# Nanobody replacements at the surface of an XRE family regulator

The surface covered by this nanobody comprises the end of one helix, the loop that follows it, the start of the next helix and a further helix end nearby. It belongs to an XRE family transcriptional regulator from Lactobacillales, and it offers hydrophobic side chains, charged groups and exposed backbone. The binding effects described here come from predicted structures and calculation, not from measurement.

Target sequence: MYADKDKIEWLLFESGKSLYEIQKKSGVAATTVADLAHKRSSIERMRFDNAAKLTKLADQLKEEATE

Starting nanobody: EVQLVESGGGVVQPGGSLRLSCVASRITFRLEFVAWYRQTPGNQRDWLATINIGGDTRYADSVKGRFTVSRDNAKNTVYLQMNSLRPEDTALYYCRDNVKGYWGQGTLVTVSS

Residues are numbered sequentially along each chain, without an antibody numbering scheme. All replacements are in the nanobody, whose three binding loops are CDR1, CDR2 and CDR3. Each mutant is made from, and compared with, the best design so far, called the incumbent.

## 1. p.Phe33Arg

The replacement p.Phe33Arg is predicted to impair binding. In the starting design, this CDR1 phenylalanine rests against target Leu12, Phe13, Leu19, Ala37 and His38. The arginine mutant yields no reliable model of the complex, so its contacts are unknown. A charged group plausibly suits these largely nonpolar surroundings poorly.

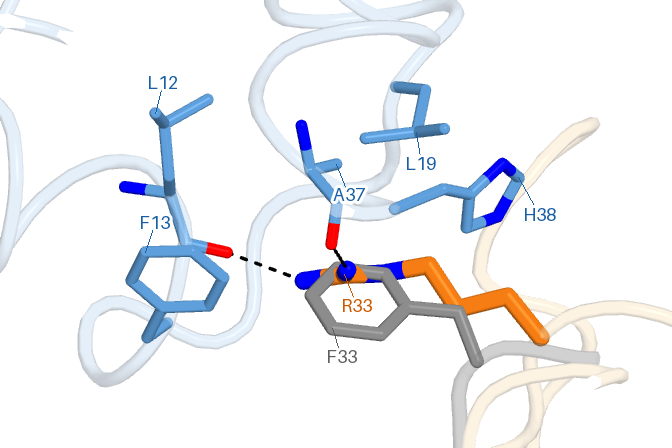
Close-up of p.Phe33Arg, with the old side chain in gray, the new one in orange, and target Leu12, Phe13, Leu19, Ala37 and His38 in blue. These views use one predicted model apiece and draw its polar contacts as dashes; only those that persist from model to model count as bonds in the text.

## 2. p.Asn52His

The calculation disfavors p.Asn52His. Asn52, in CDR2, forms a hydrogen bond with the backbone of target Ala37, whereas the histidine mutant cannot be placed on the target with confidence. Histidine can also form hydrogen bonds, but its bulkier ring may not meet the geometry of this one.

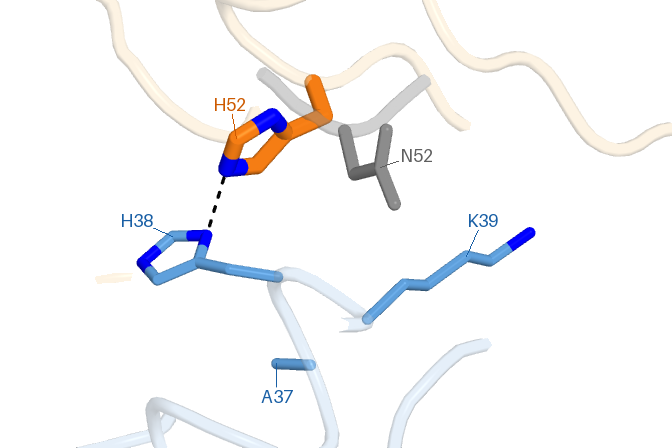
The site of p.Asn52His, with target Ala37, His38 and Lys39.

## 3. p.Phe33Leu

With p.Phe33Leu, the mutant comes out ahead in the prediction and becomes the incumbent. Leucine keeps the contacts with target Phe13 and Leu19 while giving up those with Leu12, Ala37 and His38. A shorter list of contacts therefore need not be a disadvantage. The smaller, still hydrophobic side chain may sit more comfortably here than the rigid ring.

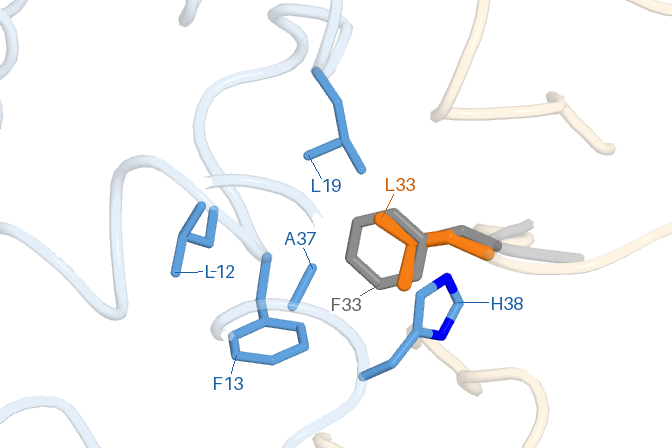
p.Phe33Leu beside target Leu12, Phe13, Leu19, Ala37 and His38.

## 4. p.Val99Ile

The replacement p.Val99Ile is disfavored by the calculation. Val99, in CDR3, makes backbone-to-backbone hydrogen bonds with target Leu19 and Tyr20. Isoleucine preserves these and adds contact with Leu19, while the nanobody's Tyr37 and Trp47 settle against target Gly16 and Phe13, respectively. However, its Ile53 loses a backbone hydrogen bond to target His38. The extra methyl group may shift the nanobody enough to cost more than it gains.

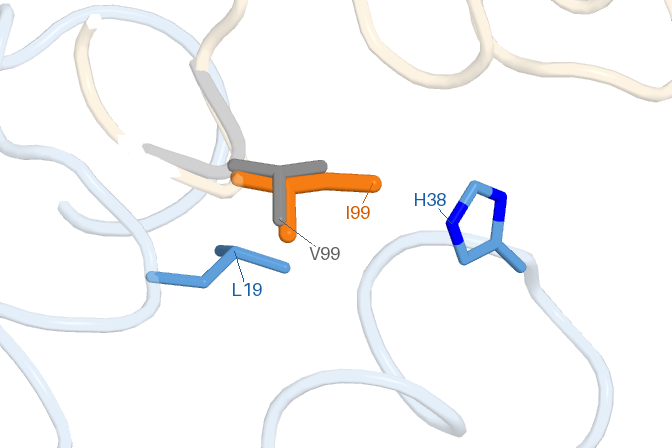
p.Val99Ile shown with target Leu19 and His38.

## 5. p.Asn52Ser

The p.Asn52Ser mutant comes out behind in the prediction. In the incumbent, Asn52 bonds to the backbone of target Ala37 and also lies against His38; with serine, no dependable bound structure emerges. Since a larger and a smaller polar residue both fare worse, the particular reach and shape of asparagine appear to matter.

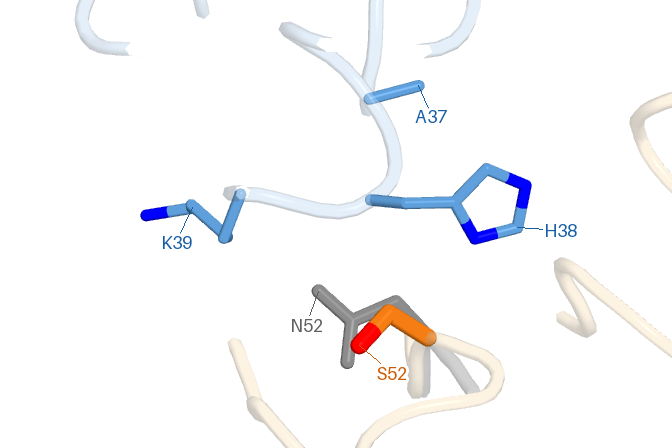
The site of p.Asn52Ser, with target Ala37, His38 and Lys39.

## 6. p.Arg96His

The replacement p.Arg96His is predicted to improve binding and is carried forward. Arg96, at the base of CDR3, hydrogen-bonds to the backbone of target Gly16, whereas histidine simply rests against that glycine. In the nanobody framework, Tyr37 gains hydrogen bonds to the backbone of target Glu14 and Gly16, and Trp47 gains contact with Phe13. The shorter side chain may let the framework seat more closely on the target.

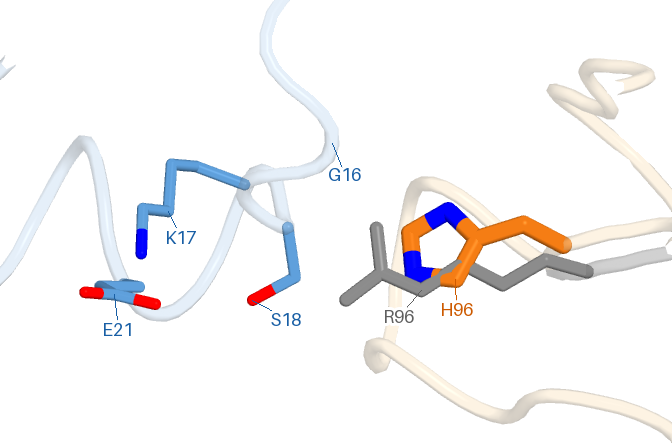
p.Arg96His near target Gly16, Lys17, Ser18 and Glu21.

## 7. p.Lys100Val

Predicted binding is essentially unchanged by p.Lys100Val, and the incumbent stays. Lys100 in CDR3 only grazes target Ser18, while valine forms a hydrogen bond to it through its backbone. That new bond brings no evident advantage in this background.

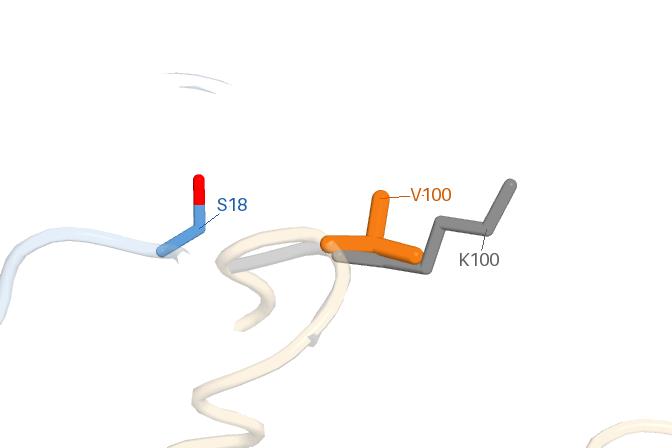
p.Lys100Val beside target Ser18.

## 8. p.Asn98Arg

The calculation disfavors p.Asn98Arg. Like the asparagine, arginine at this CDR3 position pairs its backbone with that of target Leu19. It also touches Gly16 and hydrogen-bonds to the backbone of Leu11, Leu12 and Lys17, but the nanobody's Asn52 loses its bond to target Ala37. The new bonds may not repay that loss and the cost of taking a charged group out of water.

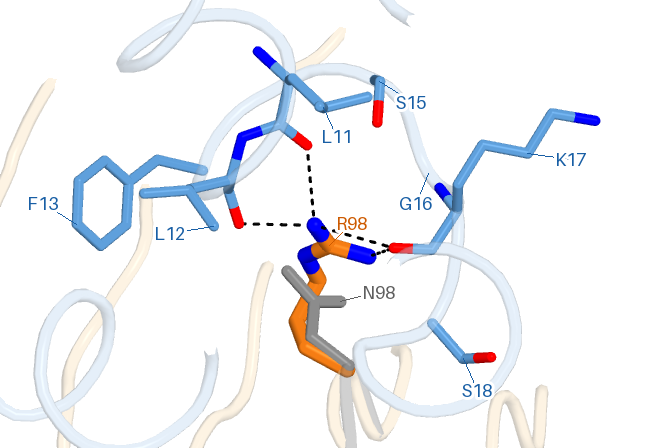
p.Asn98Arg among target Leu11, Leu12, Phe13, Ser15, Gly16, Lys17 and Ser18.

## 9. p.Thr50Ser

The replacement p.Thr50Ser is predicted to impair binding. Thr50, in CDR2, both hydrogen-bonds to the backbone of target Phe13 and nestles against that residue. Serine retains the bond but, lacking the methyl group, loses the nonpolar contact. The bond from the nanobody's Asn52 to target Ala37 also disappears, suggesting that the methyl helps hold CDR2 in position.

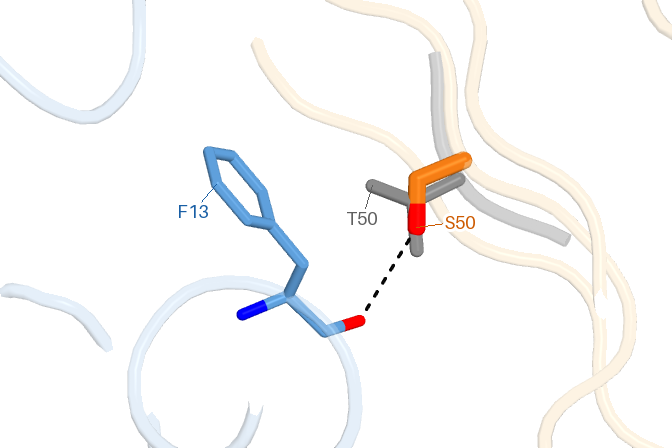
p.Thr50Ser beside target Phe13.

## 10. p.Gly101Ser

With p.Gly101Ser, the mutant comes out far behind in the prediction. Gly101 in CDR3 just brushes target Ser18, and serine makes similarly faint contact with Gly16 and Ser18. These contacts do not explain so large an effect. The loop may need a backbone conformation, or a close approach, that glycine allows more readily than other residues.

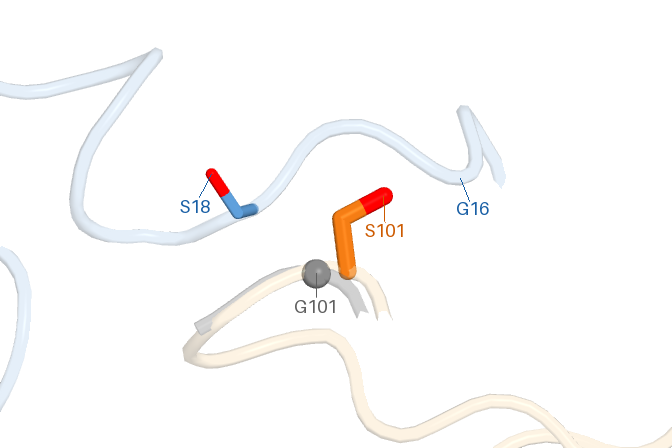
p.Gly101Ser near target Gly16 and Ser18.

## 11. p.Ile53Phe

The p.Ile53Phe mutant is disfavored by the calculation. Ile53, in CDR2, lies against target His38 and hydrogen-bonds to it through its own backbone. Phenylalanine hardly reaches His38, and the neighboring Asn52 loses its bond to target Ala37. The larger ring seems to draw this part of the loop away from the target.

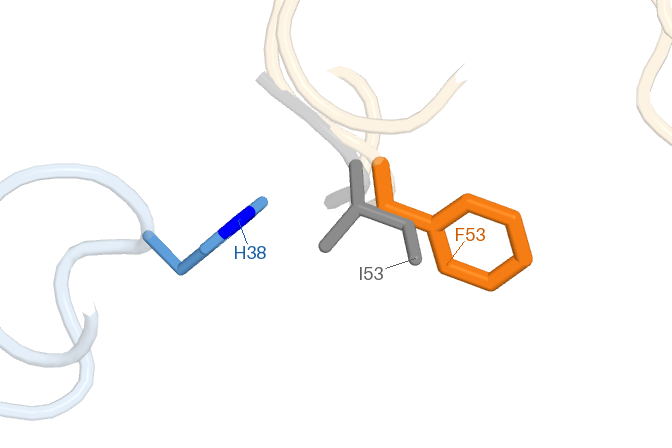
p.Ile53Phe beside target His38.

## 12. p.Val99Trp

The replacement p.Val99Trp is predicted to impair binding. Tryptophan contacts target Leu19 and Ala34 and keeps the backbone bond to Tyr20, but loses the one that valine makes to Leu19. Elsewhere, the nanobody's Trp47 and Arg58 lose close contact with target Phe13 and Glu9, respectively. As with isoleucine, added bulk appears to win local contact at the expense of the wider fit.

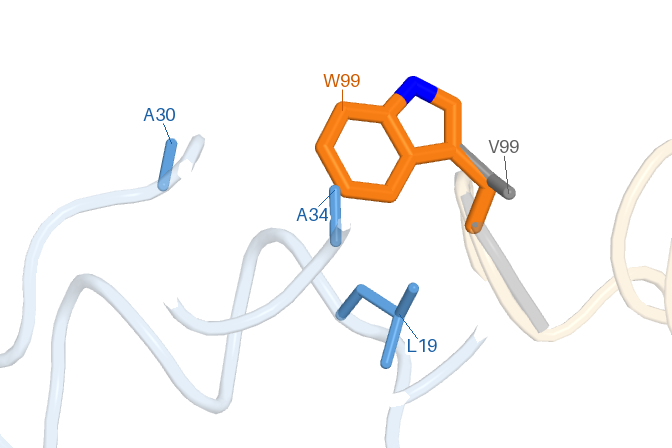
p.Val99Trp with target Leu19, Ala30 and Ala34.

## 13. p.Asn98Leu

The calculation favors p.Asn98Leu, which gives the new incumbent. Leucine maintains the backbone pairing with target Leu19 and adds contact with Gly16. The nanobody's His96 gains a hydrogen bond to the Gly16 backbone, although its Val99 loses the bond to Leu19. Arginine at position 98 also reaches Gly16, so that contact alone is not enough. The likely difference is that leucine covers the target loop with a compact, uncharged side chain.

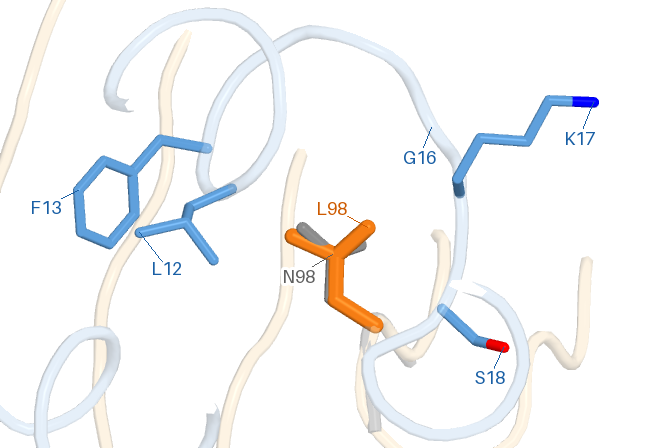
p.Asn98Leu near target Leu12, Phe13, Gly16, Lys17 and Ser18.

## 14. p.Arg58Leu

The p.Arg58Leu mutant comes out about level in the prediction and is not kept. Arg58, in CDR2, forms salt bridges with target Glu9 and Glu14 and lies against Glu9 and Phe13. Leucine retains only the Phe13 contact. The salt bridges may contribute little overall, as is common where water competes for charged groups, or leucine's hydrophobic contact may compensate for them.

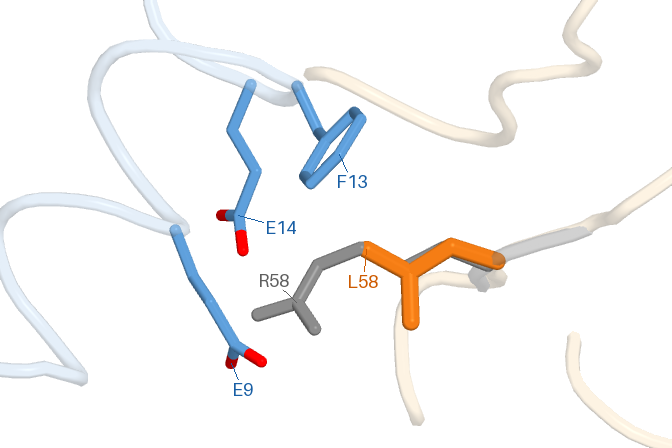
p.Arg58Leu with target Glu9, Phe13 and Glu14.

## 15. p.Thr50Val

The replacement p.Thr50Val is disfavored by the calculation. Valine has nearly the shape of threonine and stays against target Phe13, but it has no hydroxyl to bond with that residue's backbone. The nanobody's Arg58 also loses its close contact with target Glu9. Together with the serine mutant, this suggests that both the hydroxyl and the methyl of Thr50 are useful.

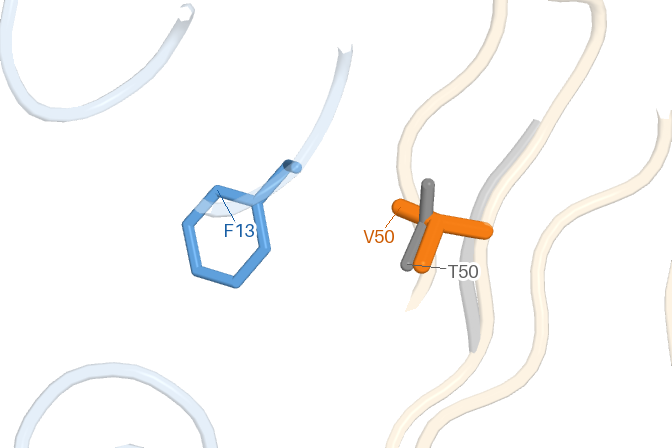
p.Thr50Val beside target Phe13.

## 16. p.Gly101Phe

The replacement p.Gly101Phe is predicted to impair binding severely. Glycine has only glancing contact with target Ser18, yet with phenylalanine the complex can no longer be modelled reliably. Because even serine carries a heavy penalty, a requirement for glycine's flexibility or minimal size is a reasonable inference.

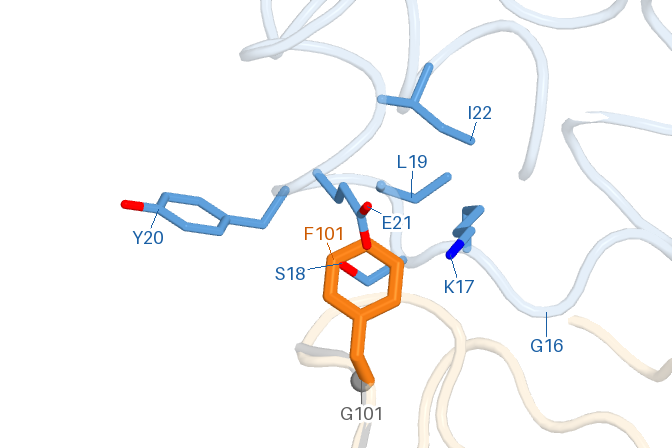
p.Gly101Phe laid onto the earlier design's pose, with target Gly16, Lys17, Ser18, Leu19, Tyr20, Glu21 and Ile22.

## 17. p.Asp56Tyr + p.Lys100Val

The combination p.Asp56Tyr + p.Lys100Val is predicted to improve binding, and both replacements enter the incumbent. Asp56 in CDR2 touches target Lys39, whereas tyrosine lies against both Lys39 and Phe13. Val100 again replaces lysine's faint contact with a backbone hydrogen bond to target Ser18, and Val99 recovers its bond to Leu19. Meanwhile, the nanobody's Asn52 and Ile53 lose their close contacts with target His38, including the Ile53 backbone bond.

Further covering Phe13 with an aromatic ring is a plausible benefit, and p.Lys100Val alone is neutral in mutant 7. That comparison uses an earlier incumbent, however, and tyrosine is not tested alone, so the credit belongs to the pair.

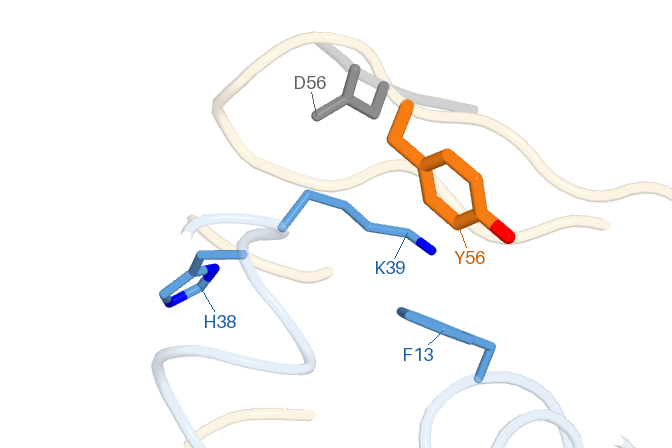
p.Asp56Tyr with target Phe13, His38 and Lys39.

## 18. p.Ile53Val + p.Arg58Lys

The calculation finds little difference with p.Ile53Val + p.Arg58Lys, so neither replacement is kept. Valine restores close contact with target His38, which Ile53 now only skims. Lysine preserves arginine's salt bridges with target Glu9 and Glu14 but loses its contact with Phe13. The replacements may each be neutral, or their effects may cancel.

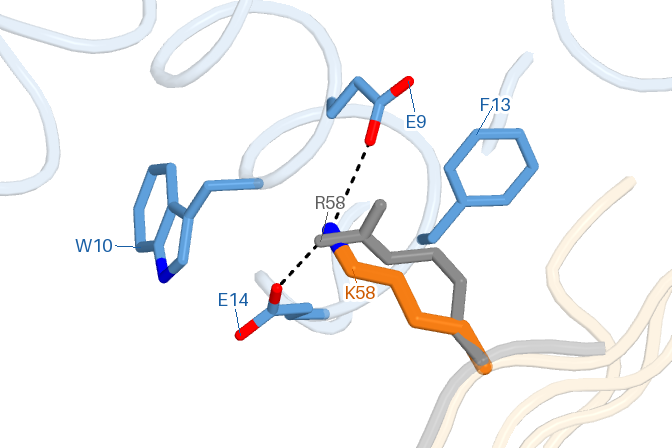
p.Arg58Lys with target Glu9, Trp10, Phe13 and Glu14.

## 19. p.Leu33Arg

With p.Leu33Arg, the mutant comes out far behind in the prediction. Leucine rests against target Phe13 and Leu19. Arginine hydrogen-bonds to the backbone of Leu12 and Ala37 and touches Leu19, Ala37 and His38, but it leaves Phe13, and the nanobody's Thr50 loses its nonpolar contact with that residue too. In agreement with mutant 1, this patch appears to suit a hydrophobic side chain better than a charged one, even when the latter finds hydrogen-bond partners.

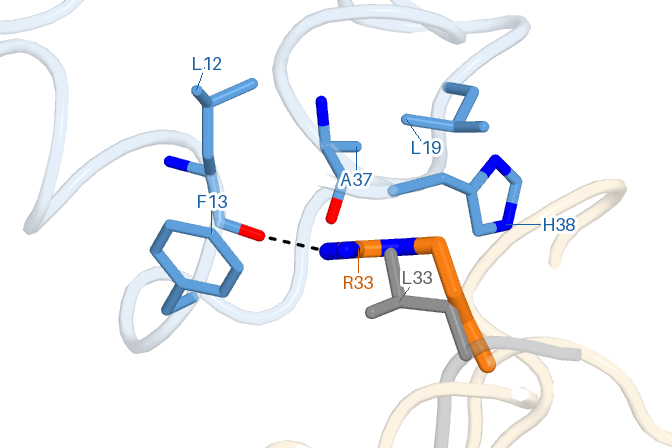
p.Leu33Arg among target Leu12, Phe13, Leu19, Ala37 and His38.

## The final design

The best design overall is mutant 17, which carries p.Phe33Leu + p.Asp56Tyr + p.Arg96His + p.Asn98Leu + p.Lys100Val. It comes out far ahead of the starting nanobody in the prediction, and its interface is modelled with confidence.

Final nanobody: EVQLVESGGGVVQPGGSLRLSCVASRITFRLELVAWYRQTPGNQRDWLATINIGGYTRYADSVKGRFTVSRDNAKNTVYLQMNSLRPEDTALYYCHDLVVGYWGQGTLVTVSS

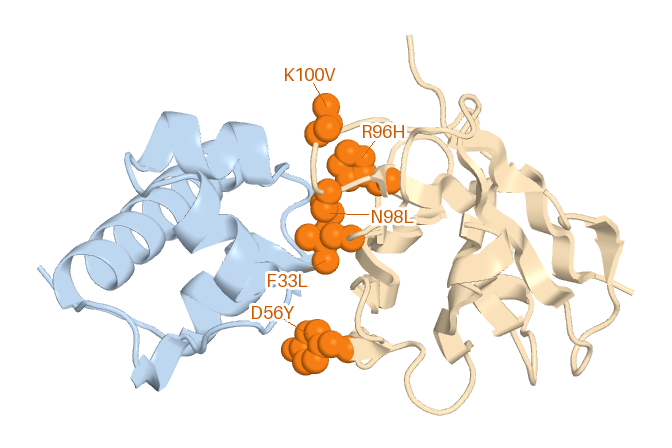
The whole final complex, with the target in pale blue, the nanobody in pale orange and the side chains that differ from the start as orange spheres.

## What this target wants from a binder

The predictions favor a binder that surrounds target Phe13 and hydrogen-bonds to the nearby backbone. In the nanobody, Leu33, Thr50, Tyr56 and Arg58 lie against Phe13, while Tyr37, Trp47 and Thr50 bond to the backbone from Phe13 to Gly16. Position 33 does best with a medium-sized hydrophobic side chain, and position 50 with threonine's combination of hydroxyl and methyl. Asparagine is preferred at 52, where it reaches the backbone of target Ala37. Tyr56 is favored in company with Val100. Position 58 is more tolerant, and its salt bridges appear dispensable.

Along CDR3, the predictions favor compact side chains: histidine at 96 and leucine at 98 over target Gly16, valine at 99 and glycine at 101. The backbone of positions 98 to 100 supplies the hydrogen bonds to target Ser18, Leu19 and Tyr20.

The calculations argue against arginine at 33 or 98, extra bulk at 53 or 99 and, especially, a side chain at 101. Added contacts often accompany a worse prediction here, so each replacement is best judged by what it disturbs across the interface as well as by what it gains locally.